# Fitting a nanobody to NADH-quinone oxidoreductase subunit I

The surface this nanobody covers is a patchwork of loops, helices and strands, where nonpolar side chains lie among charged ones and exposed backbone offers hydrogen bonds. It belongs to NADH-quinone oxidoreductase subunit I from Bordetella bronchiseptica.

Target sequence: MEAIKDFFGSLLLTELFKGLRLTGKYFFKRKVTLRYPMEKTPTSARFRGLHALRRYPNGEERCIACKLCEAVCPALAITIESEQRDDGTRRTTRYDIDLTKCIFCGFCEESCPVDSIVETHIHEYHGEKRGDLYFTKDMLLAVGDRYEAEIARRRAEDAPYR

Starting nanobody: QLQLVESGGGLVQAGGSLRLSCTASGSTRTMGWFRQGPGKEREFVAYIKVRSGRTYYADSVKGRFTISRDNAKNTLYLQMNSLKSEDTAVYYCAALPYPDDEPEVWGKGTRVTVSS

Co-folded model of the target and the binder:
């Protein structure tokens, strides 16, 4: 009964039953402070995880096929093929990232003139299959589409320093 | 609506220099240059991030071309030195409007011909 109440009703449990009563009070203050304000925001904002390709709000792809991200990649992890459209603009036909080669340095994101290629905070992509570490354009756009609100929020927070 | 006007193209001998200009009618986040040579597709040349001043160049032009911007005139420049025949192209200015999150805007282009 008490264990179940502690699971569901943490507001009642703490005052009498935490291990050493002295240590519980002291340690909770420290842990809550450390967890809540500082370590979530700045550390998470700088973590470089799974790549994404972004779109504009109207749904158009941001990438203009300048190939800078391919050229700056120190691990040669990015492969781009592109075409010129009838209106003279360029768009990619292939955008692959081999995450087995990638060192997550962020140079691709930093070099992008249109904020298309970004590194997200997502890290759970690793656990599925080995072949899943090769990301194609459609996969990267899908990541961007799924997480656009978070990507936009994090980039807005970083805008003063970019 | 943002508009871009290029100028400064012309005929020049190999080894010579030209300076291209691009004036924007409004605020921009990023400005840059692309080019399209005879029988080729349009390719990236250089760009500058307006806020930070950080610049990026295609490998084919590094060390020969310099991109810069005059913030007061809202004008982008491309100084092209040590020109080669393969630099012959129509040069297009491109820009991202600021503060809008909208696709890039393109100029009409200015022709550069490098004769041997």
């Amino acid at each position: 009964m008490e264990a179940i109440k502690d699971f569901f009703g943490s507001l009642l449990l703490t005052e009498l039953f935490k291990g050493l009563r002295l240590t519980g009070k002291y340690f909770f203050k420290r842990k809550v402070t450390l967890r809540y304000p500082m370590e979530k925001t700045p550390t998470s904002a700088r973590f470089r995880g799974l790549h994404a390709l972004r779109r504009y709000p109207n749904g158009e792809e941001r990438c203009i096929a300048c190939k800078l991200c391919e050229a700056v990649c120190p691990a040669l992890a990015i492969t781009i093929e592109s075409e010129q459209r009838d209106d003279g603009t360029r768009r990619t036909t292939r955008y692959d990232i081999d995450l087995t080669k990638c060192i997550f340095c962020g140079f691709c994101e930093e070099s992008c003139p249109v904020d298309s290629i970004v590194e997200t905070h997502i890290h759970e992509y690793h656990g599925e299959k080995r072949g899943d570490l090769y990301f194609t354009k459609d996969m990267l756009l899908a990541v961007g589409d799924r997480y656009e609100a978070e990507i936009a929020r994090r980039r807005a927070e970083d805008a003063p320093y970019r | 609506q943002l508009q871009l006007v290029e100028s400064g193209g012309g005929l020049v001998q190999a080894g010579g220099s030209l300076r291209l200009s691009c004036t924007a009618s409004g605020s921009t986040r990023t400005m840059g240059w692309f080019r399209q040579g005879p029988g080729k597709e349009r390719e990236f040349v250089a760009y500058i991030k307006v806020r930070s001043g950080r610049t990026y160049y295609a490998d084919s032009v590094k060390g020969r071309f310099t991109i810069s911007r005059d913030n007061a005139k809202n004008t982008l420049y491309l100084q092209m030195n040590s020109l080669k025949s393969e630099d012959t192209a129509v040069y297009y200015c491109a820009a991202l409007p600021y503060p809008d999150d909208e696709p890039e805007v393109w100029g009409k282009g200015t022709r550069v011909t490098v004769s041997s």

All structures and changes in binding described here are computed, and none has been measured. Residues are numbered sequentially along each chain, without an antibody numbering scheme. Every change is made in the binder, and each variant is compared with its parent, the best design so far.

## The framework face and CDR3

Binder Tyr47 lies against target Leu68, Ser111 and Pro113 and hydrogen-bonds to the Ser111 backbone. What happens with Tyr47Met?

Predicted binding is weaker, so the parent stays. Methionine touches target Ser111, Cys112 and Pro113, but the binder shifts and loses hydrogen bonds to target Gln84 and Glu110. The shape of this side chain may influence how the whole binder sits.

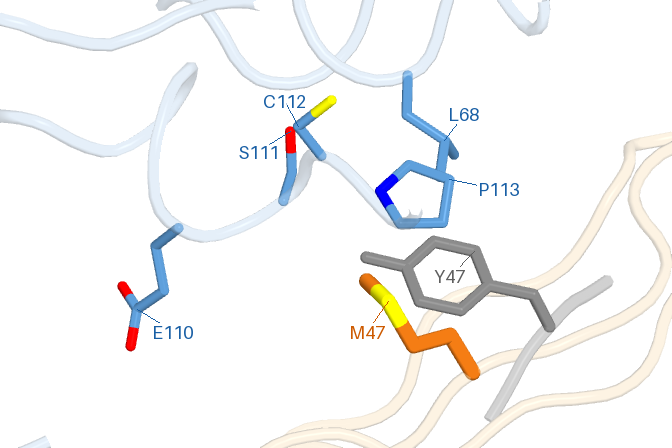
Tyr47Met, with the old side chain in gray, the new one in orange, and target Leu68 and Glu110 to Pro113 in blue. Throughout, dashed lines are the polar contacts of just the one model drawn; the discussion ignores those that don't recur across predictions.

In CDR3, the binder's third variable loop, Glu104 only grazes target Tyr56, Ile64 and Arg91. How does Glu104Tyr fare?

It is far inferior by the score and is set aside. No reliable bound arrangement emerges, so contacts cannot explain the result. Perhaps the loop, as it stands in this parent, cannot place a bulky ring.

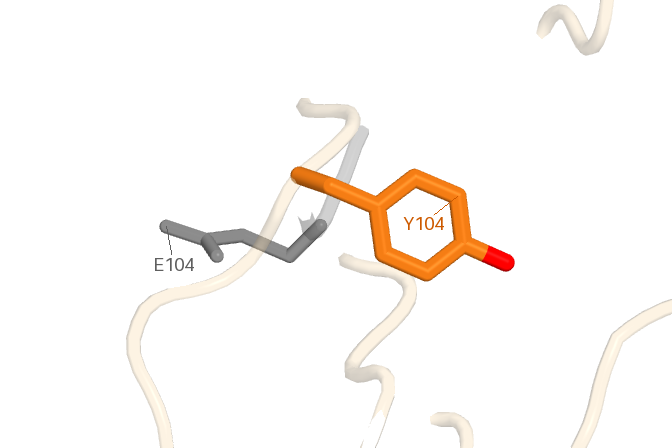
Glu104Tyr, with the parent laid onto the variant's pose.

## CDR1, CDR2 and the patch around target Pro113

Binder Thr30 rests on target Pro113 and hydrogen-bonds to its backbone. What follows from Thr30Ile, which makes the side chain wholly nonpolar?

The variant underperforms in silico. Isoleucine still meets the proline but cannot make the hydrogen bond, and contacts with target Gln84 disappear. New interactions elsewhere, including a salt bridge to target Lys67, apparently do not make up for the hydroxyl.

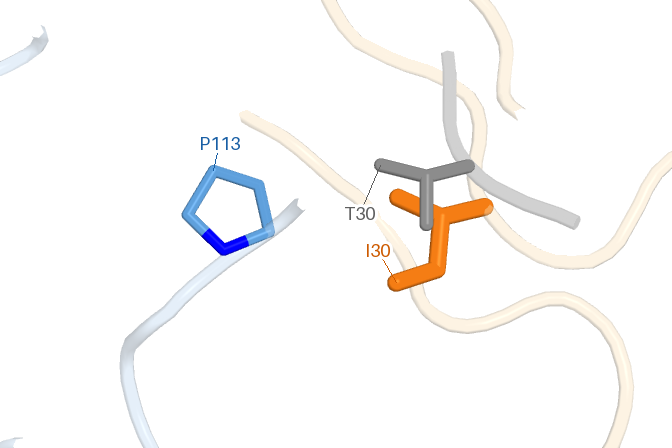
Thr30Ile beside target Pro113.

What if the same threonine on target Pro113 is made smaller, with Thr30Ala?

The calculation disfavors this change. Alanine hardly reaches the proline and has no hydroxyl to offer its backbone. Since both a larger and a smaller nonpolar residue fall short, the missing hydrogen bond is a likely common cause.

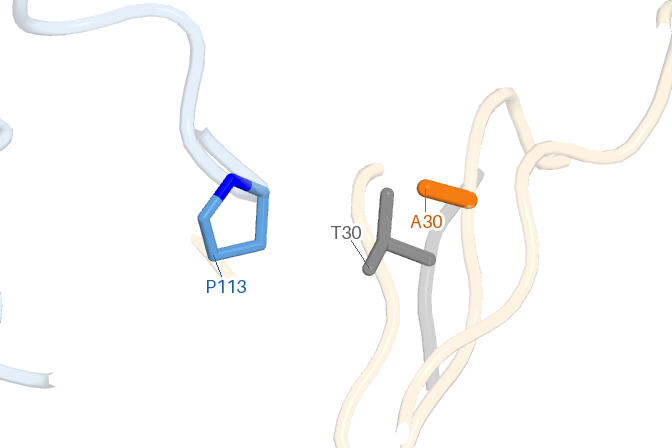
Thr30Ala beside target Pro113.

In CDR2, binder Arg51 hydrogen-bonds to the backbone of target Ala159. What does Arg51Ile do?

It is predicted to impair binding severely, and arginine stays. The variant cannot be placed on the target with confidence. Plausibly this position needs a long hydrogen-bond donor to reach the end of the target chain, and isoleucine's side chain is short and nonpolar.

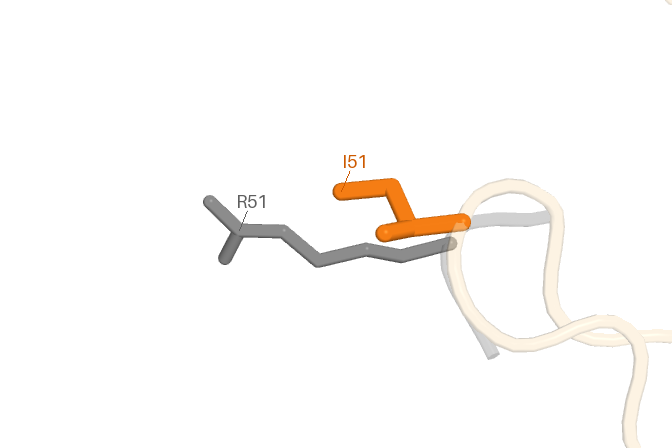
Arg51Ile, with the parent superimposed on the variant.

Back at binder Tyr47, whose ring meets target Leu68, Ser111 and Pro113, how does Tyr47Leu compare?

The two are about level by the score, and the parent is retained. Leucine keeps only the Pro113 contact, while binder Lys49 moves its hydrogen bond from the backbone of target Glu110 to that of Cys112. Neither the ring nor its hydroxyl therefore seems indispensable.

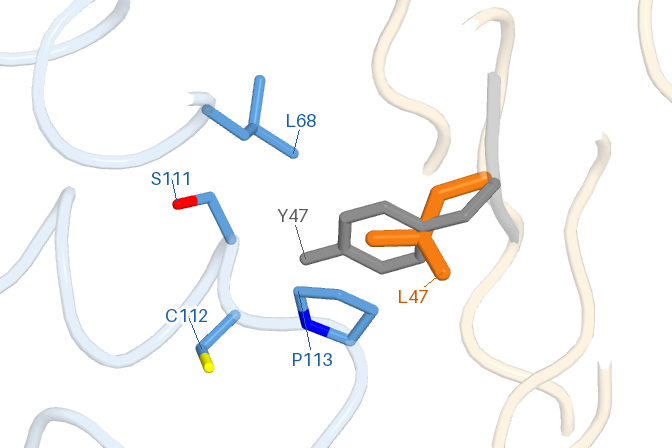
Tyr47Leu in an overlay of parent and variant, with target Leu68, Ser111, Cys112 and Pro113.

In the parent, binder Lys49 donates its hydrogen bond to the backbone of target Glu110. What is the effect of Lys49Val?

Predicted binding is much weaker, and the change is dropped. The modelled complex is too uncertain to read. Lysine carries an amine at the end of a flexible chain, and valine probably lacks both the reach and the polarity for this site.

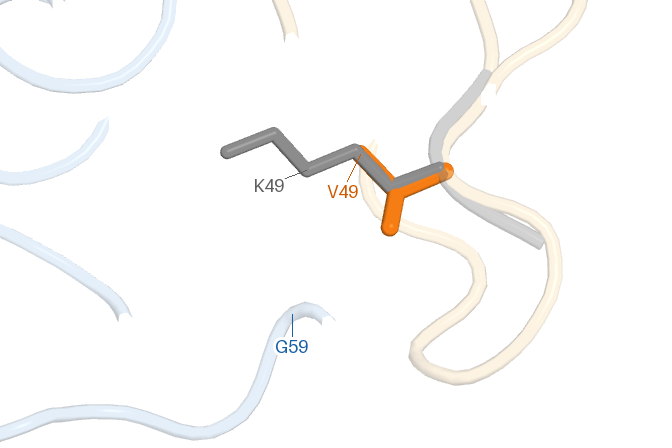
Lys49Val in an overlay of parent and variant, with target Gly59.

Binder Thr30 offers target Pro113 both packing and a hydrogen bond. What comes of Thr30Ser, which removes just a methyl group?

The variant is probably inferior by the score, so threonine remains. Serine preserves the bond to the proline's backbone but loses the packing. This suggests, tentatively, that threonine suits the site because it provides both.

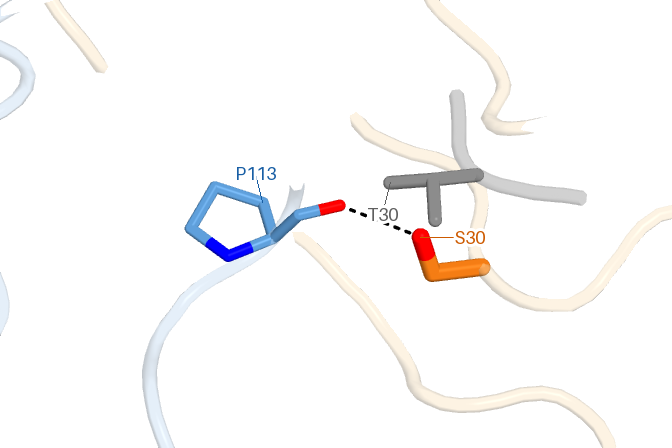
Thr30Ser next to target Pro113.

How does Tyr47Ile behave, putting leucine's isomer where the binder's ring contacts target Leu68, Ser111 and Pro113?

It is strongly disfavored by the calculation, and no dependable pose is found. Isoleucine branches closer to the backbone than leucine does, which may make it harder to accommodate. Across methionine, leucine and isoleucine, shape appears to matter more than nonpolar character alone.

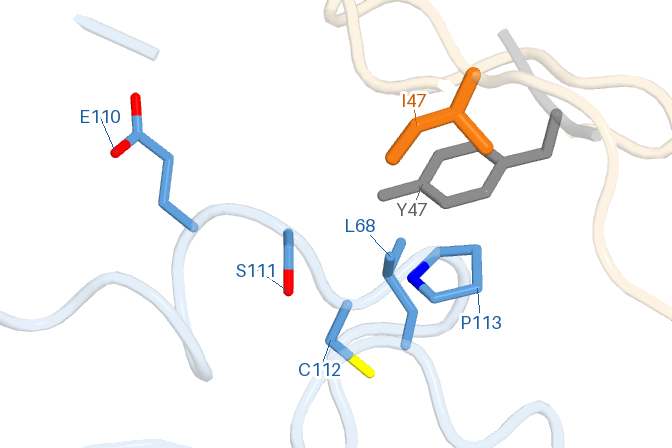
Tyr47Ile with target Leu68 and Glu110 to Pro113.

## CDR3 and the stretch around target Tyr56

Binder Asp101 sits against target Pro57. What does the longer, nonpolar side chain of Asp101Met bring?

This variant underperforms by a wide margin in silico, leaving the starting design as parent. Its placement on the target is uncertain, and the original contact with the proline does not explain so large an effect.

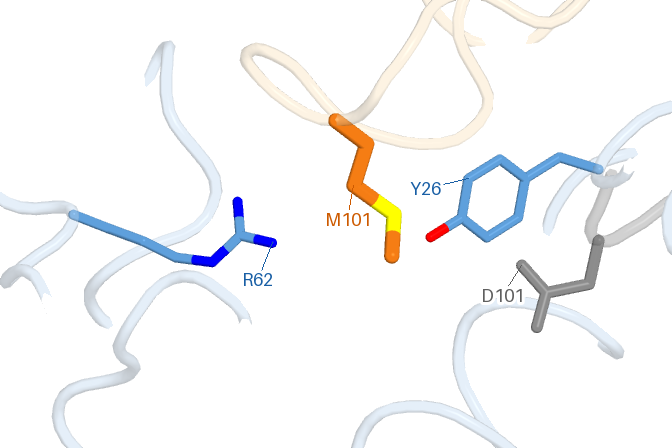
Asp101Met in an overlay of parent and variant, with target Tyr26 and Arg62.

Binder Tyr98 has no consistent contact with the target. Does Tyr98Leu make a difference?

It is predicted to improve binding, and the variant becomes the parent. Leucine makes no lasting contact either, so the interface offers no direct explanation. An effect on the shape of CDR3 is one possibility.

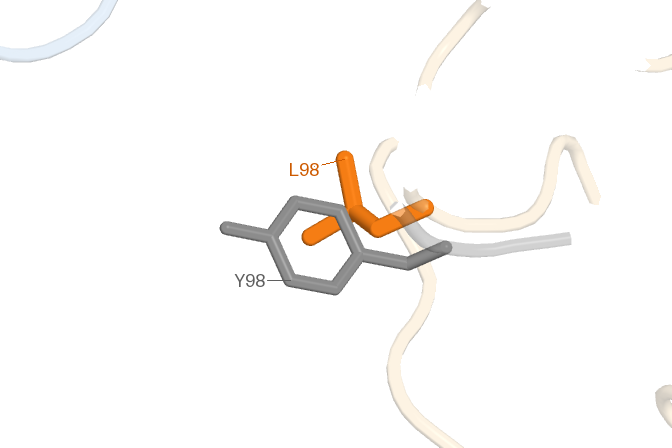
Tyr98Leu in close-up.

Farther along the loop, binder Pro103 leans on target Tyr56. What happens when Pro103Met is added?

The variant outperforms its parent in silico, so Tyr98Leu/Pro103Met is carried forward. Methionine touches both Tyr56 and Glu60 of the target, and neighboring binder Glu104 gains hydrogen bonds to that tyrosine, including through its own backbone. The longer nonpolar side chain probably covers more surface, and removing proline may let the loop settle closer.

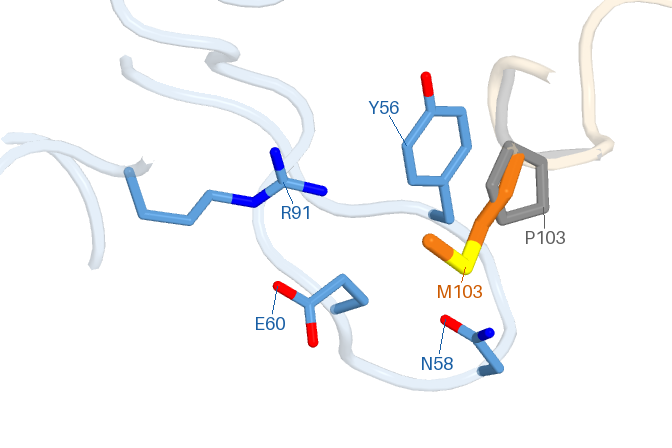
Pro103Met among target Tyr56, Asn58, Glu60 and Arg91.

## Charged residues around the binding loops

Binder Arg29 forms a salt bridge with target Asp115 but also lies near the positive charges of target Arg155 and Arg162. Which way does Arg29Tyr tip the balance?

Predicted binding is essentially unchanged, and arginine is kept. Tyrosine rests against Asp115 and hydrogen-bonds to it. Relief from repulsion may roughly cancel the loss of the salt bridge.

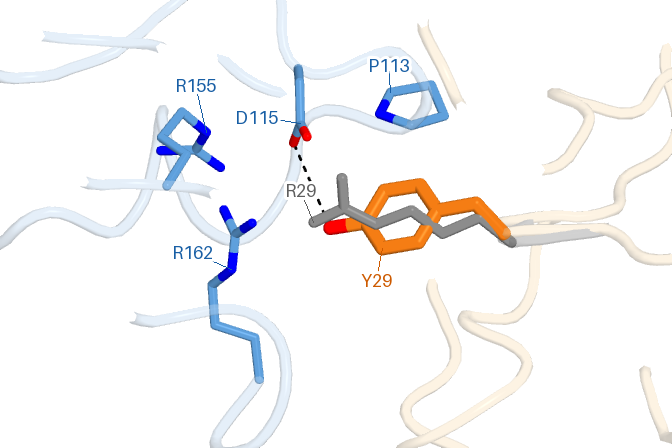
Arg29Tyr with target Pro113, Asp115, Arg155 and Arg162.

Binder Glu102 merely brushes target Tyr56. What results from Glu102Val?

The variant is inferior by the score and is not kept. Valine's contact is just as slight, but binder Glu104 loses its backbone hydrogen bond to target Tyr56, and binder Thr30 loses its packing against target Pro113. The cost may be indirect, through the way the loop seats the binder.

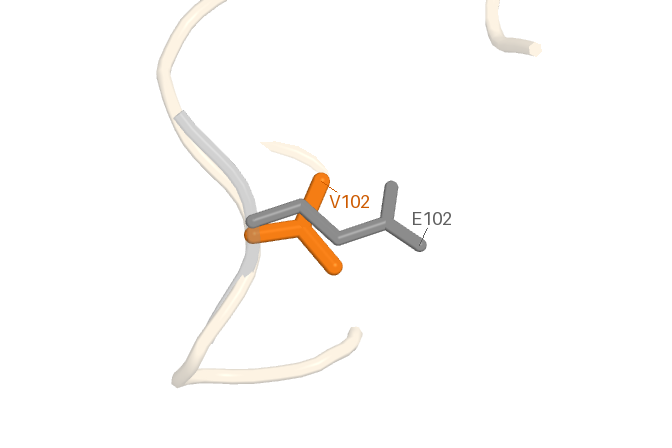
Glu102Val in close-up.

Binder Lys49 still reaches the backbone of target Glu110. How does a short polar residue do there, in Lys49Thr?

The calculation disfavors it heavily. Threonine touches target Arg162 instead, as does binder Ser52, while binder Thr30 loses its hold on target Pro113. Together with the valine result, this suggests that a short, branched side chain cannot replace lysine even when it carries a hydroxyl.

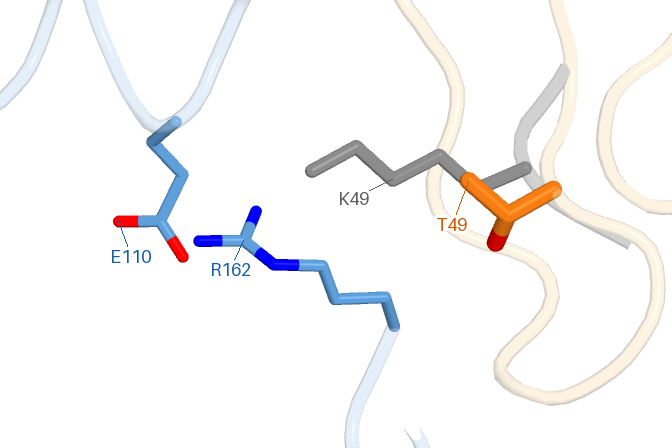
Lys49Thr with target Glu110 and Arg162.

## CDR3 along target Tyr56 to Ile64

Binder Met103 lies against target Tyr56 and Glu60. What does Met103Glu, similar in length but charged, do to the prediction?

Predicted binding is far weaker, so methionine stays. Glutamate keeps both contacts and adds a hydrogen bond to target Asn58, but the backbone bond from binder Glu104 to target Tyr56 is lost. A negative charge beside target Glu60, in an already acidic binder loop, probably costs more than the new bond returns.

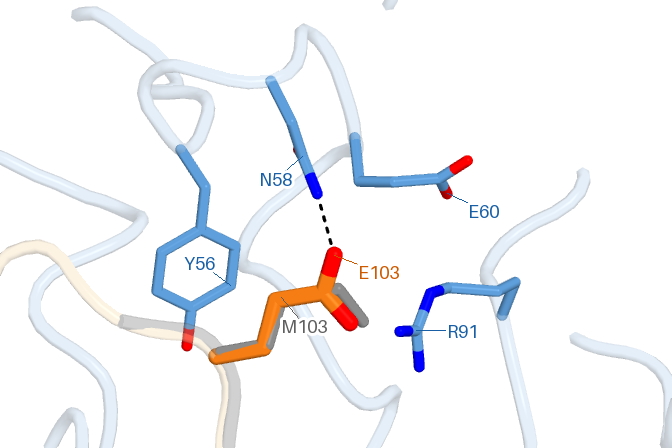
Met103Glu among target Tyr56, Asn58, Glu60 and Arg91.

Binder Asp101 remains in contact with target Pro57. What if Asp101Lys reverses its charge?

The calculation has no clear preference, and the parent stands. Lysine rests on the proline as aspartate does. A negative charge thus seems unnecessary here, which leaves the result for methionine, in an earlier parent, unexplained.

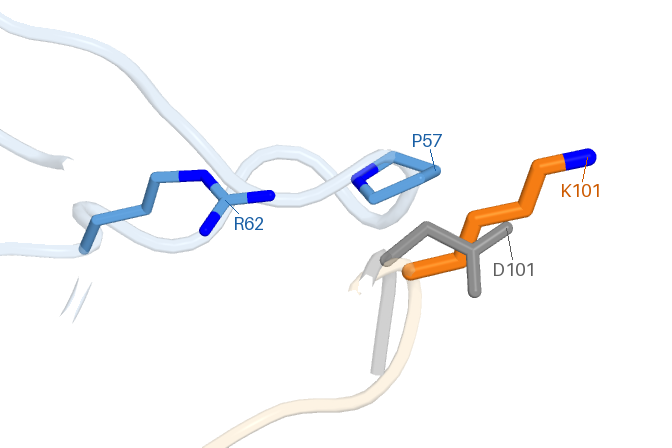
Asp101Lys with target Pro57 and Arg62.

Binder Glu104 now hydrogen-bonds to target Tyr56, touches target Ile64 and forms a salt bridge with target Arg91. How does Glu104Tyr fare in this parent?

It is superior by the score and is adopted. Tyrosine gives up the salt bridge but keeps the backbone bond to target Tyr56, and it lies against target Ile64 and Val114. Elsewhere, binder Asp100 gains salt bridges to target Arg54 and Arg62, and binder Arg51 meets target Arg162.

The same change is strongly disfavored in the starting design. Tyr98Leu/Pro103Met presumably positions the loop so that the ring can reach this nonpolar patch, although neither change is tested alone with the tyrosine.

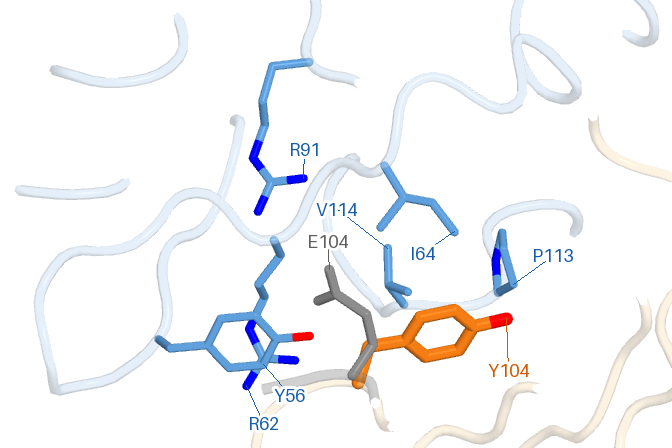
Glu104Tyr with target Tyr56, Arg62, Ile64, Arg91, Pro113 and Val114.

## The whole interface

The best design overall carries Tyr98Leu/Pro103Met/Glu104Tyr. Its predicted binding is far stronger than that of the starting nanobody, and its interface is modelled with confidence.

Final nanobody: QLQLVESGGGLVQAGGSLRLSCTASGSTRTMGWFRQGPGKEREFVAYIKVRSGRTYYADSVKGRFTISRDNAKNTLYLQMNSLKSEDTAVYYCAALPLPDDEMYVWGKGTRVTVSS

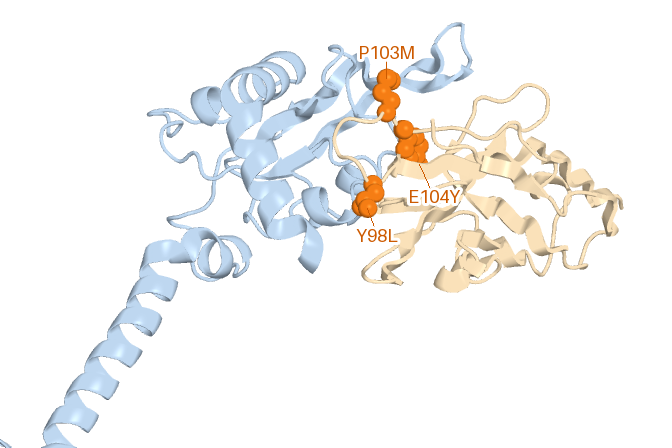
The final complex, with the target in pale blue, the binder in pale orange and the side chains of Tyr98Leu/Pro103Met/Glu104Tyr as orange spheres.

Around target Glu110 to Pro113, the predictions favor side chains that fit closely and hydrogen-bond to exposed backbone. On the binder, that means threonine at 30 and a long donor such as lysine at 49, with tyrosine or leucine at 47. Arginine is favored at 51, facing the end of the target chain. Binder Phe34 and Phe44 cover target Ile64, Cys66 and Leu68, and binder Glu41 and Arg54 pair with target Arg90 and Glu110, respectively, though no variant tests these positions.

In CDR3, the predictions favor leucine at 98, methionine at 103 against target Tyr56 and, with those in place, tyrosine at 104 over target Ile64 and Val114. Charge appears negotiable at binder position 101, as it does at 29 in CDR1. By the same calculations, the things to avoid in the binder are short, branched residues at 49 and 51, loss of the hydroxyl at 30, isoleucine or methionine at 47, methionine at 101, valine at 102 and a negative charge at 103.